# Side-chain recognition between a minibinder and a GntR family regulator

The target is a GntR family transcriptional regulator from Carnobacteriaceae.

Target sequence: MPIVFNKRDPIYVQVIQDFKEKIAAGVLQPGQQVPSRRELASQYKINPNTVQRAYKEMEAEKLIFTDGNSPSRITEDQSILKAVRREWIDQAVTDFVESIRPIDIPLEEVMGMIQEKMTHSENQPLKEEHHD

Starting minibinder sequence: SLAGLIAEFKGLLVEVEYLEAMVKENLSGEKREEFLAKVEFDRGFVEIDLESAQEASEKELTEEEREEAEKALENLAKEDADALSELAGEIKAA

Structure prediction before any mutation:
Amino acid sequence: MPIVFNKRDPIYVQVIQDFKEKIAAGVLQPGQQVPSRRELASQYKINPNTVQRAYKEMEAEKLIFTDGNSPSRITEDQSILKAVRREWIDQAVTDFVESIRPIDIPLEEVMGMIQEKMTHSENQPLKEEHHD
Amino acid sequence: SLAGLIAEFKGLLVEVEYLEAMVKENLSGEKREEFLAKVEFDRGFVEIDLESAQEASEKELTEEEREEAEKALENLAKEDADALSELAGEIKAA
């Protein structure tokens, strides 16, 4: 499904964020080939300079690499992958907190709701925890 | 070599200009606009690759770094040339 770009952020930044999200979610695996420049430009409907800048910046962050013979690949560096995952989680928490800030809900209540949602499992009866 | 790759990318830009002229002289209306957009798409990548080759030639690279840069740029030159060859065929068929 194609990405829908907002108007607030530069398009190349949004491309990078999309890659980071997919890496954090496991959609893009370590060592996996990324799309070619032409494929990405066509899929995202963005111009060559935007794709080039996105790929150049991802290489600078060591998020992708090339060995000179192959299309770029997702890094296999676990410290970088962990940092991407942490960054994504931090951003998700930030967005969540900002969305509920006007409600003025007690922190303890929010933490309880989060814990319940993260530990709930519909089809794992042996590992299912009872909440009172 | 990096100098040879720079010359190759410059030759590809001349080919892009030739394809643009062919589109302008032989196509009209919506078809002309469609193919001019395809020409600009490919021009963008050739220009990017030429700049990369020029930047690499200006850097002080180790032998290993230079060989790696040349190999990467050789692959890009092939991709660009193949894309222009395909576009030329599409223009002829239009």

All structures and changes in binding described here are computational predictions, and none has been confirmed by measurement.

## Helices 2 and 3 of the binder

The first candidate carries G44L and I48Q on helix 2. In the starting design, which is the initial baseline, Gly44 grazes the target's Pro48, while Ile48 rests against target Pro48, Asn49 and Gln52. The pair gives a worse predicted binder.

Leu44 now lies against the proline, and Gln48 hydrogen-bonds to target Asn49 and keeps Gln52 but leaves the proline. Leucine may be too bulky here, or the amide costly to bury; the two effects cannot be separated.

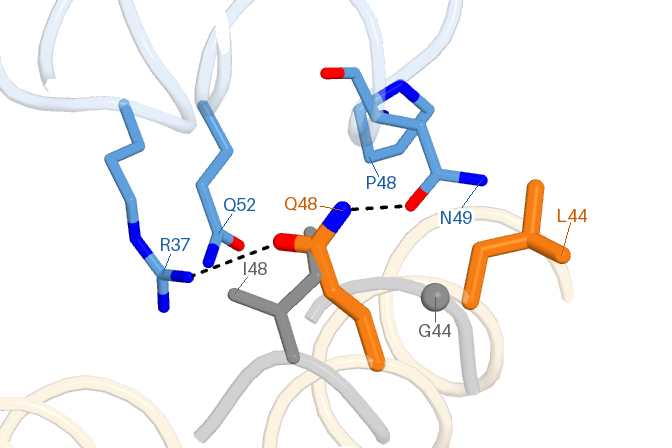
G44L and I48Q near target Pro48, Asn49 and Gln52, with old side chains in gray, new ones in orange and target residues in blue. Only one of the repeated predictions is pictured each time, with dashes for its possible hydrogen bonds; the text counts only contacts that most of the models share.

On helix 3, K71L and N75Q alter residues that meet target Gly68, the lysine by packing and the asparagine by a hydrogen bond to its backbone. Against the baseline, predicted binding is a tie, and the starting design stays. Leu71 keeps the glycine contact, while Gln75 trades the hydrogen bond for contact with target Asn69, suggesting that this loop accepts different partners.

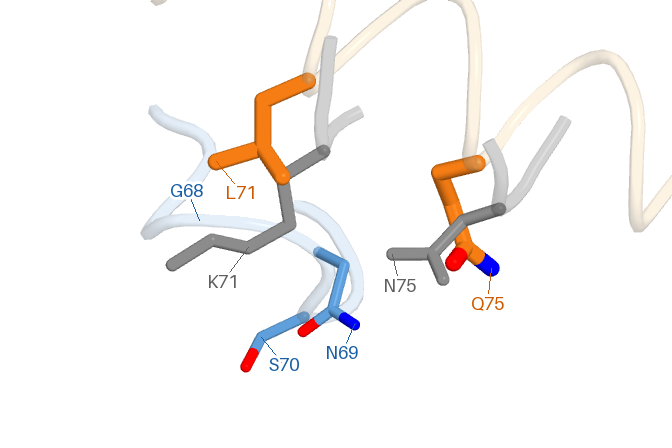
K71L and N75Q beside target Gly68, Asn69 and Ser70.

F45Y adds a hydroxyl to the binder ring that sits against target Arg37, Arg38 and Pro48. Following this replacement, the binder is predicted to bind more weakly. Tyr45 retains those contacts and adds a hydrogen bond to the backbone of Arg37. That bond probably fails to repay the cost of stripping water from the hydroxyl and fitting it into a snug site.

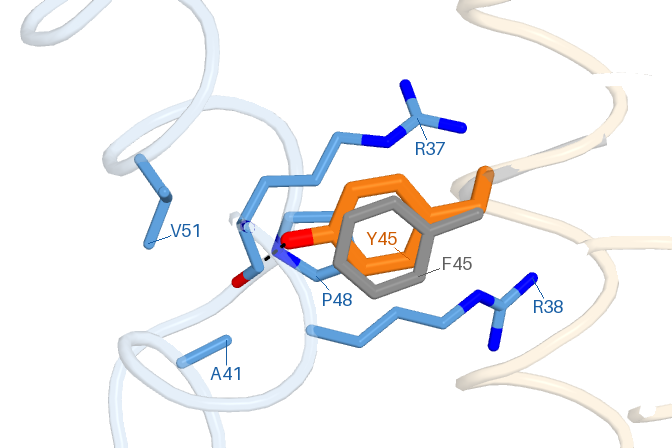
F45Y among target Arg37, Arg38, Ala41 and Pro48.

N75M and E79W replace the asparagine bonded to the backbone of target Gly68 and a glutamate that just reaches target Arg38. Computed binding is greatly reduced. The candidate cannot be placed reliably on the target, so no contacts explain the loss. The bulk of tryptophan, or the removal of negative charge near an arginine, may contribute.

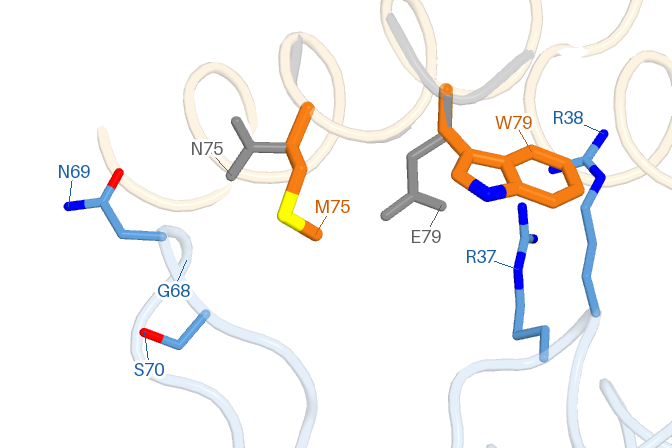
N75M and E79W laid onto the earlier design's pose, near target Arg37, Arg38 and Gly68.

D42E lengthens the binder acid that forms a salt bridge with target Arg38, and K71A shortens the lysine lying against target Gly68. With both, predicted binding comes out about equal to the baseline, and neither is kept. Glu42 preserves the bridge, while Ala71 has no lasting contact. A flexible arginine can plausibly accommodate either length of acid.

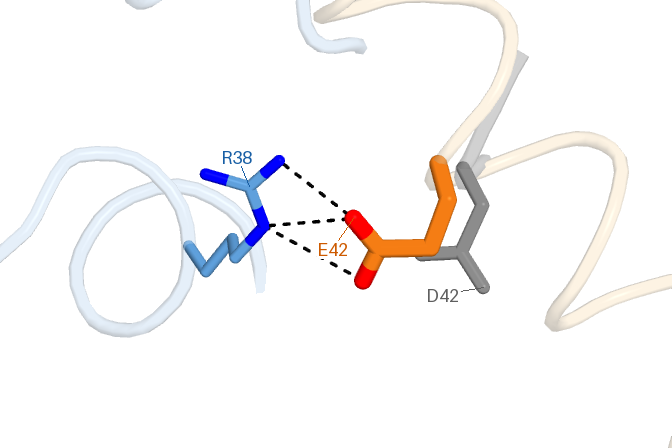
D42E beside target Arg38.

## Around target Arg37, Pro48 and Gln52

S52M and E68Q change binder residues that have no consistent contact with the target. Predicted binding afterward is stronger, and this candidate becomes the baseline.

Met52 lightly brushes target Arg37 and Gln52, Gln68 has no settled partner, and the binder's Phe45 gains contact with target Ala41. Added nonpolar surface or the loss of a charge may help, but these modest contacts do not establish which replacement matters.

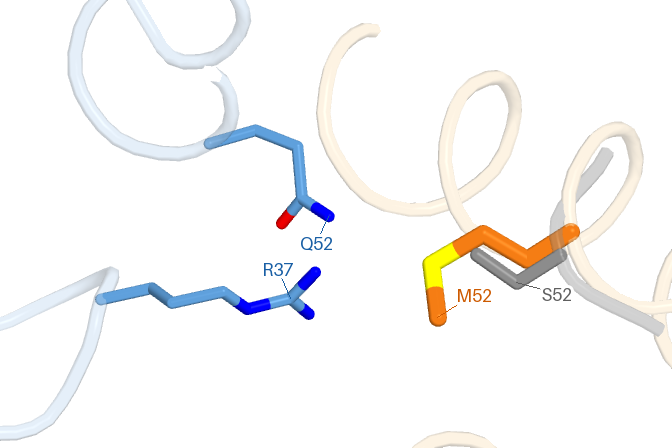
S52M near target Arg37 and Gln52.

G44A adds a methyl group where the binder's glycine only skims target Pro48. The result is a better predicted binder, and Ala44 joins the baseline.

The methyl settles against the proline ring. Elsewhere, binder Phe41 reaches target Ser42, and binder Lys71 hydrogen-bonds to target Asn69. Alanine probably fills a small gap, and its greater helix propensity may also steady helix 2.

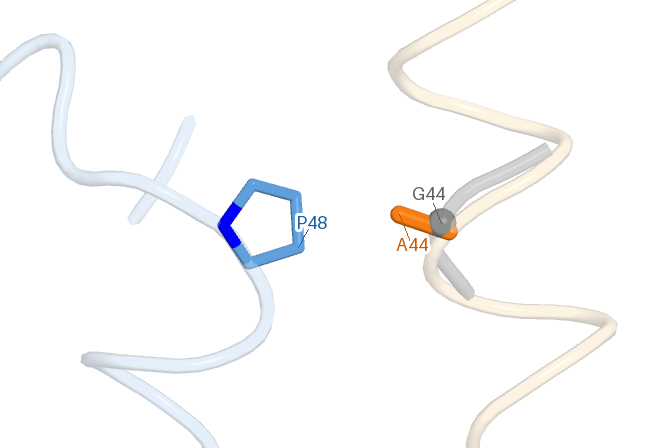
G44A beside target Pro48.

F45Y is next combined with K71S. In the baseline, Phe45 contacts target Arg37, Arg38, Ala41 and Pro48, while Lys71 meets target Gly68 and hydrogen-bonds to Asn69. The predicted advantage goes to the baseline by a wide margin.

Tyr45 bonds to the backbones of target Arg37 and Pro48 but loses Ala41, and Ser71 keeps only a faint touch on Gly68. The tyrosine is suspect, given its earlier result alone, although the shortened residue 71 may add to the loss.

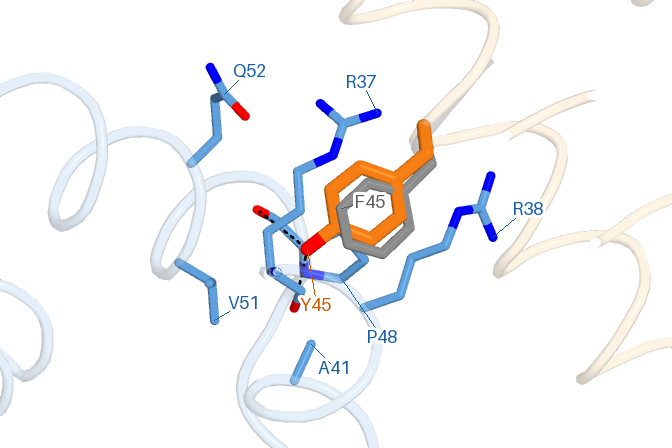
F45Y with target Arg37, Arg38, Ala41, Pro48 and Gln52.

F45D puts an acid in place of that same ring, while D80N neutralizes a binder aspartate paired with target Arg38. This candidate is expected to bind far more weakly. No dependable bound arrangement emerges, so the explanation rests on chemistry alone: giving up both a broad nonpolar surface and a salt bridge probably undermines the center of the interface.

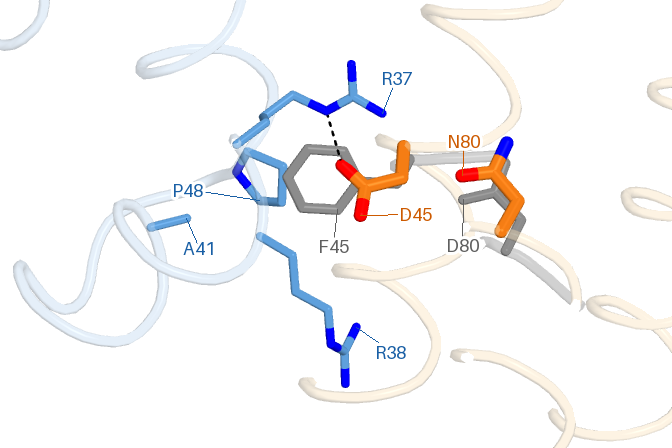
F45D and D80N with target Arg37, Arg38, Ala41 and Pro48.

## Helix 1 and the neighbors of binder Phe45

Y18E replaces a helix 1 tyrosine that makes no sustained contact with the target. Modelled binding is essentially unaltered, and the baseline stands. Glu18 also finds no partner, as suits a position outside the interface.

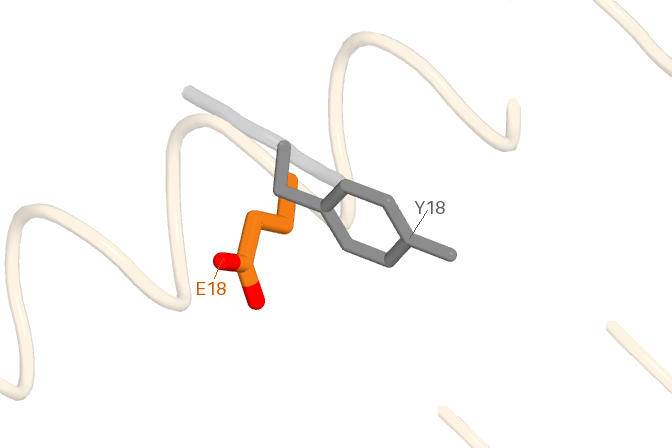
Y18E, with no target residue close enough to be drawn.

F41L and A83F remove one aromatic ring from the binder and introduce another. Phe41 lies against target Ala41, Ser42 and Pro48, and Ala83 against target Arg38. Predicted binding comes out level with the baseline, which is retained.

Leu41 contacts target Arg38, Phe83 covers Ser36 and Arg38, and binder Glu79 forms salt bridges with target Arg37 and Arg38. The binder's Lys71 and Leu76 lose contacts, so gains and losses may cancel.

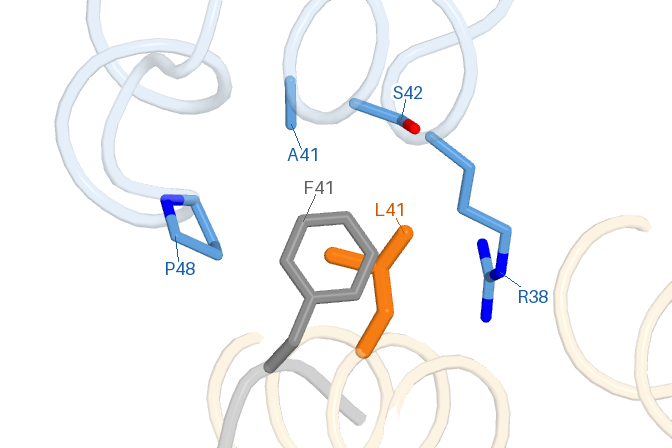
F41L near target Arg38, Ala41, Ser42 and Pro48.

F41M exchanges the same phenylalanine for a flexible chain, and A44G removes the methyl resting on target Pro48. Computed binding afterward is about the same, and neither is adopted.

Met41 touches only target Ala41, and Gly44 scarcely reaches the proline. Since alanine was favored earlier, something may compensate for its removal, perhaps the new salt bridges from binder Glu79 to target Arg37 and Arg38, and from binder Asp80 to Arg37.

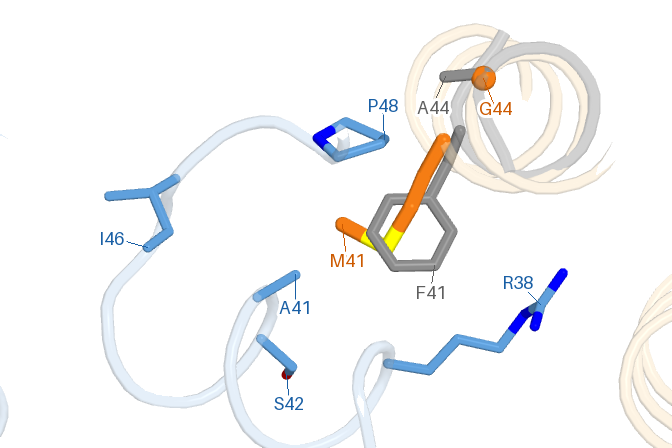
F41M and A44G near target Ala41, Ser42 and Pro48.

A44I enlarges the binder residue facing target Pro48, while F45M replaces the ring held among target Arg37, Arg38, Ala41 and Pro48. Together they make a worse predicted binder.

Ile44 still meets the proline, and Met45 keeps the ring's partners except Ala41. Branched isoleucine may crowd a space suited to alanine, or methionine may fill the neighboring site less well than a flat ring.

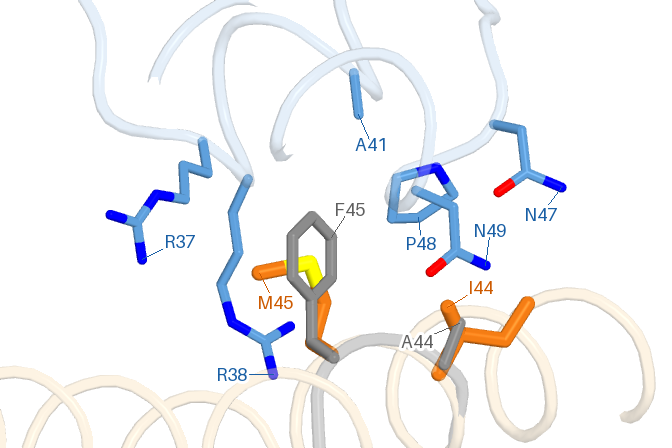
A44I and F45M among target Arg37, Arg38, Ala41 and Pro48.

## The target's Gly68 loop and Arg38

K71T and A72Q alter adjacent binder residues. Lys71 contacts target Gly68 and hydrogen-bonds to Asn69, while Ala72 just grazes Gly68. The predicted comparison is a tie, leaving the baseline in place. Thr71 keeps the glycine contact without the hydrogen bond, and Gln72 brushes target Glu59, Thr66 and Gly68. The lysine again appears dispensable.

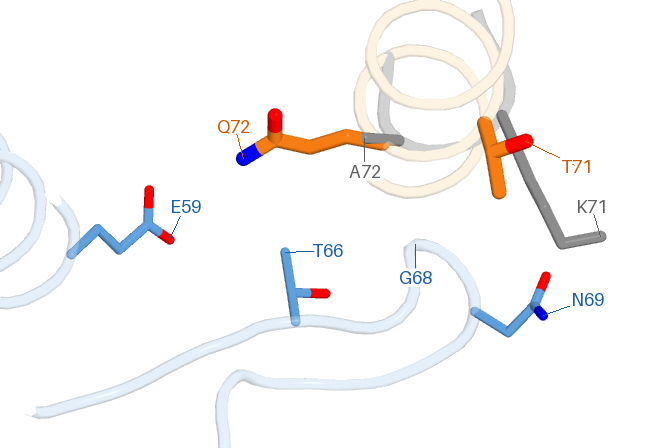
K71T and A72Q near target Glu59, Thr66, Gly68 and Asn69.

D42Y places an aromatic ring where the binder's aspartate forms a salt bridge with target Arg38. Following this replacement, the binder is predicted to bind far more weakly. Tyr42 lies against the arginine but cannot balance its charge. Because glutamate was tolerated here, the likely requirement is a carboxylate, though the ring's bulk may also hurt.

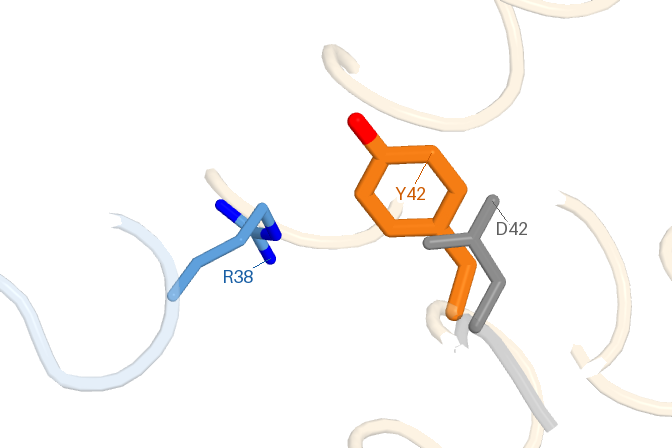
D42Y beside target Arg38.

## Binder positions on helices 3 and 1

S85A removes a hydroxyl from a helix 3 residue with no regular target partner. Predicted binding is effectively unaltered, and the serine stays. Ala85 likewise makes no steady contact, and any benefit to the helix does not show in binding.

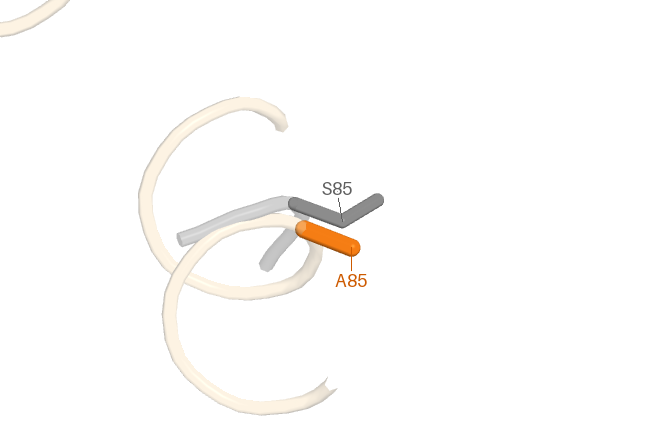
S85A, with no target residue near enough to be shown.

K10E reverses a charge on helix 1, where the lysine has no persistent contact with the target. Computed binding comes out about equal to the baseline, so the replacement is set aside. Glu10 stays clear of the target, and binder Phe41 loses its contact with target Ser42 at no evident cost.

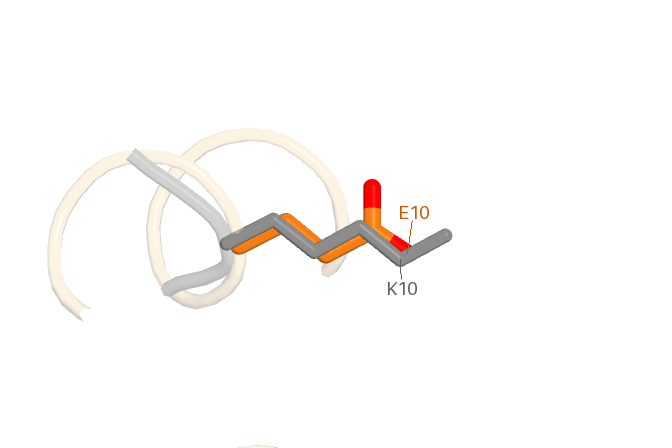
K10E, with no target residue within drawing range.

## The target surface from Gln52 to Lys62

I48G removes the binder side chain that rests on target Pro48, Asn49 and Gln52, and Q68E restores an acid where glutamine skims target Asp67 and Gly68. Predicted binding afterward is about the same, and the baseline is unchanged.

The binder shifts on the target. Gly48 hardly reaches Gln52, but Glu68 forms a salt bridge with target Lys62, and binder Phe45 gains packing and a backbone hydrogen bond with target Gln52. These contacts may offset the missing isoleucine.

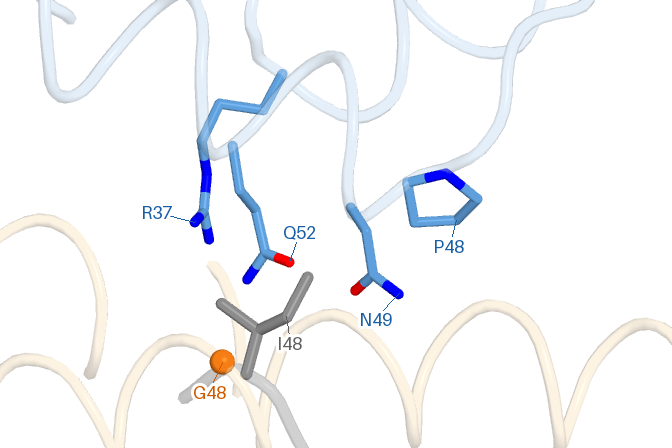
I48G near target Pro48, Asn49 and Gln52.

V14P changes a helix 1 valine with no stable target contact, and L76Y changes a helix 3 leucine that leans on target Arg37. The pair yields a better predicted binder, and both replacements are kept.

Tyr76 maintains the arginine contact and hydrogen-bonds to target Glu59. The binder shifts, bringing its Met52 against target Gln52 and its Glu64 into a salt bridge with target Lys62, while its Phe45 leaves target Ala41. The tyrosine offers the more direct explanation, but proline can bend a helix and may contribute to the shift. Neither replacement is examined alone.

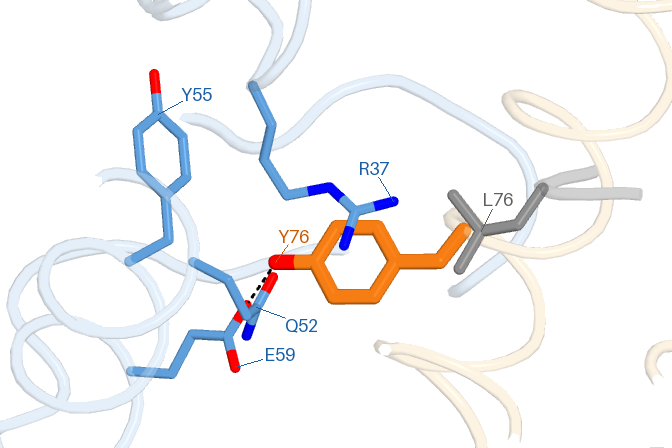
L76Y among target Arg37, Gln52, Tyr55 and Glu59.

## The interface as a whole

This last candidate is the best overall. It carries V14P, G44A, S52M, E68Q and L76Y, and is predicted to bind far better than the starting design, through a confidently modelled interface.

Final sequence: SLAGLIAEFKGLLPEVEYLEAMVKENLSGEKREEFLAKVEFDRAFVEIDLEMAQEASEKELTEEEREQAEKALENYAKEDADALSELAGEIKAA

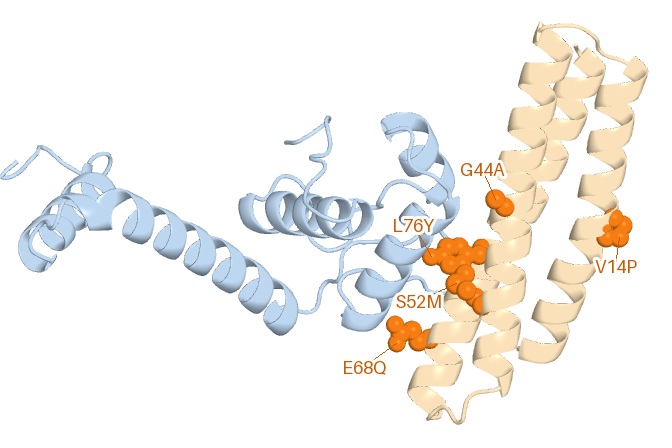
The final complex, with the target in pale blue, the binder in pale orange and side chains that differ from the start as orange spheres.

The predictions favor a binder that surrounds the target's Arg37 and Arg38 with acids. Binder Asp42 pairs with Arg38, Asp49 and Glu79 with Arg37, and Asp80 with both. The evidence is clearest at position 42, where glutamate is tolerated and tyrosine is strongly disfavored.

Beside these charges, the predictions favor closely fitted nonpolar groups: phenylalanine at binder position 45, against the arginines and target Pro48, and a small alanine at 44, against that proline. Binder Phe41, Ile48, Met52 and Ala83 extend this surface, although positions 41, 48 and 83 can change in paired replacements without a net predicted loss. Toward the edge, the favored design has Tyr76 spanning target Arg37 and Glu59, Gln68 bonded to the backbone of Glu59, and Glu64 facing target Lys62. Binder position 71 accepts several side chains, and the replacements at 10, 18 and 85 make little difference.

The predictions argue against losing the acid at 42 or adding a hydroxyl to Phe45, even one that makes a hydrogen bond. With less certainty, because these replacements came in pairs, they also disfavor leucine or isoleucine at 44, aspartate or methionine at 45, glutamine at 48, asparagine at 80, and methionine at 75 combined with tryptophan at 79.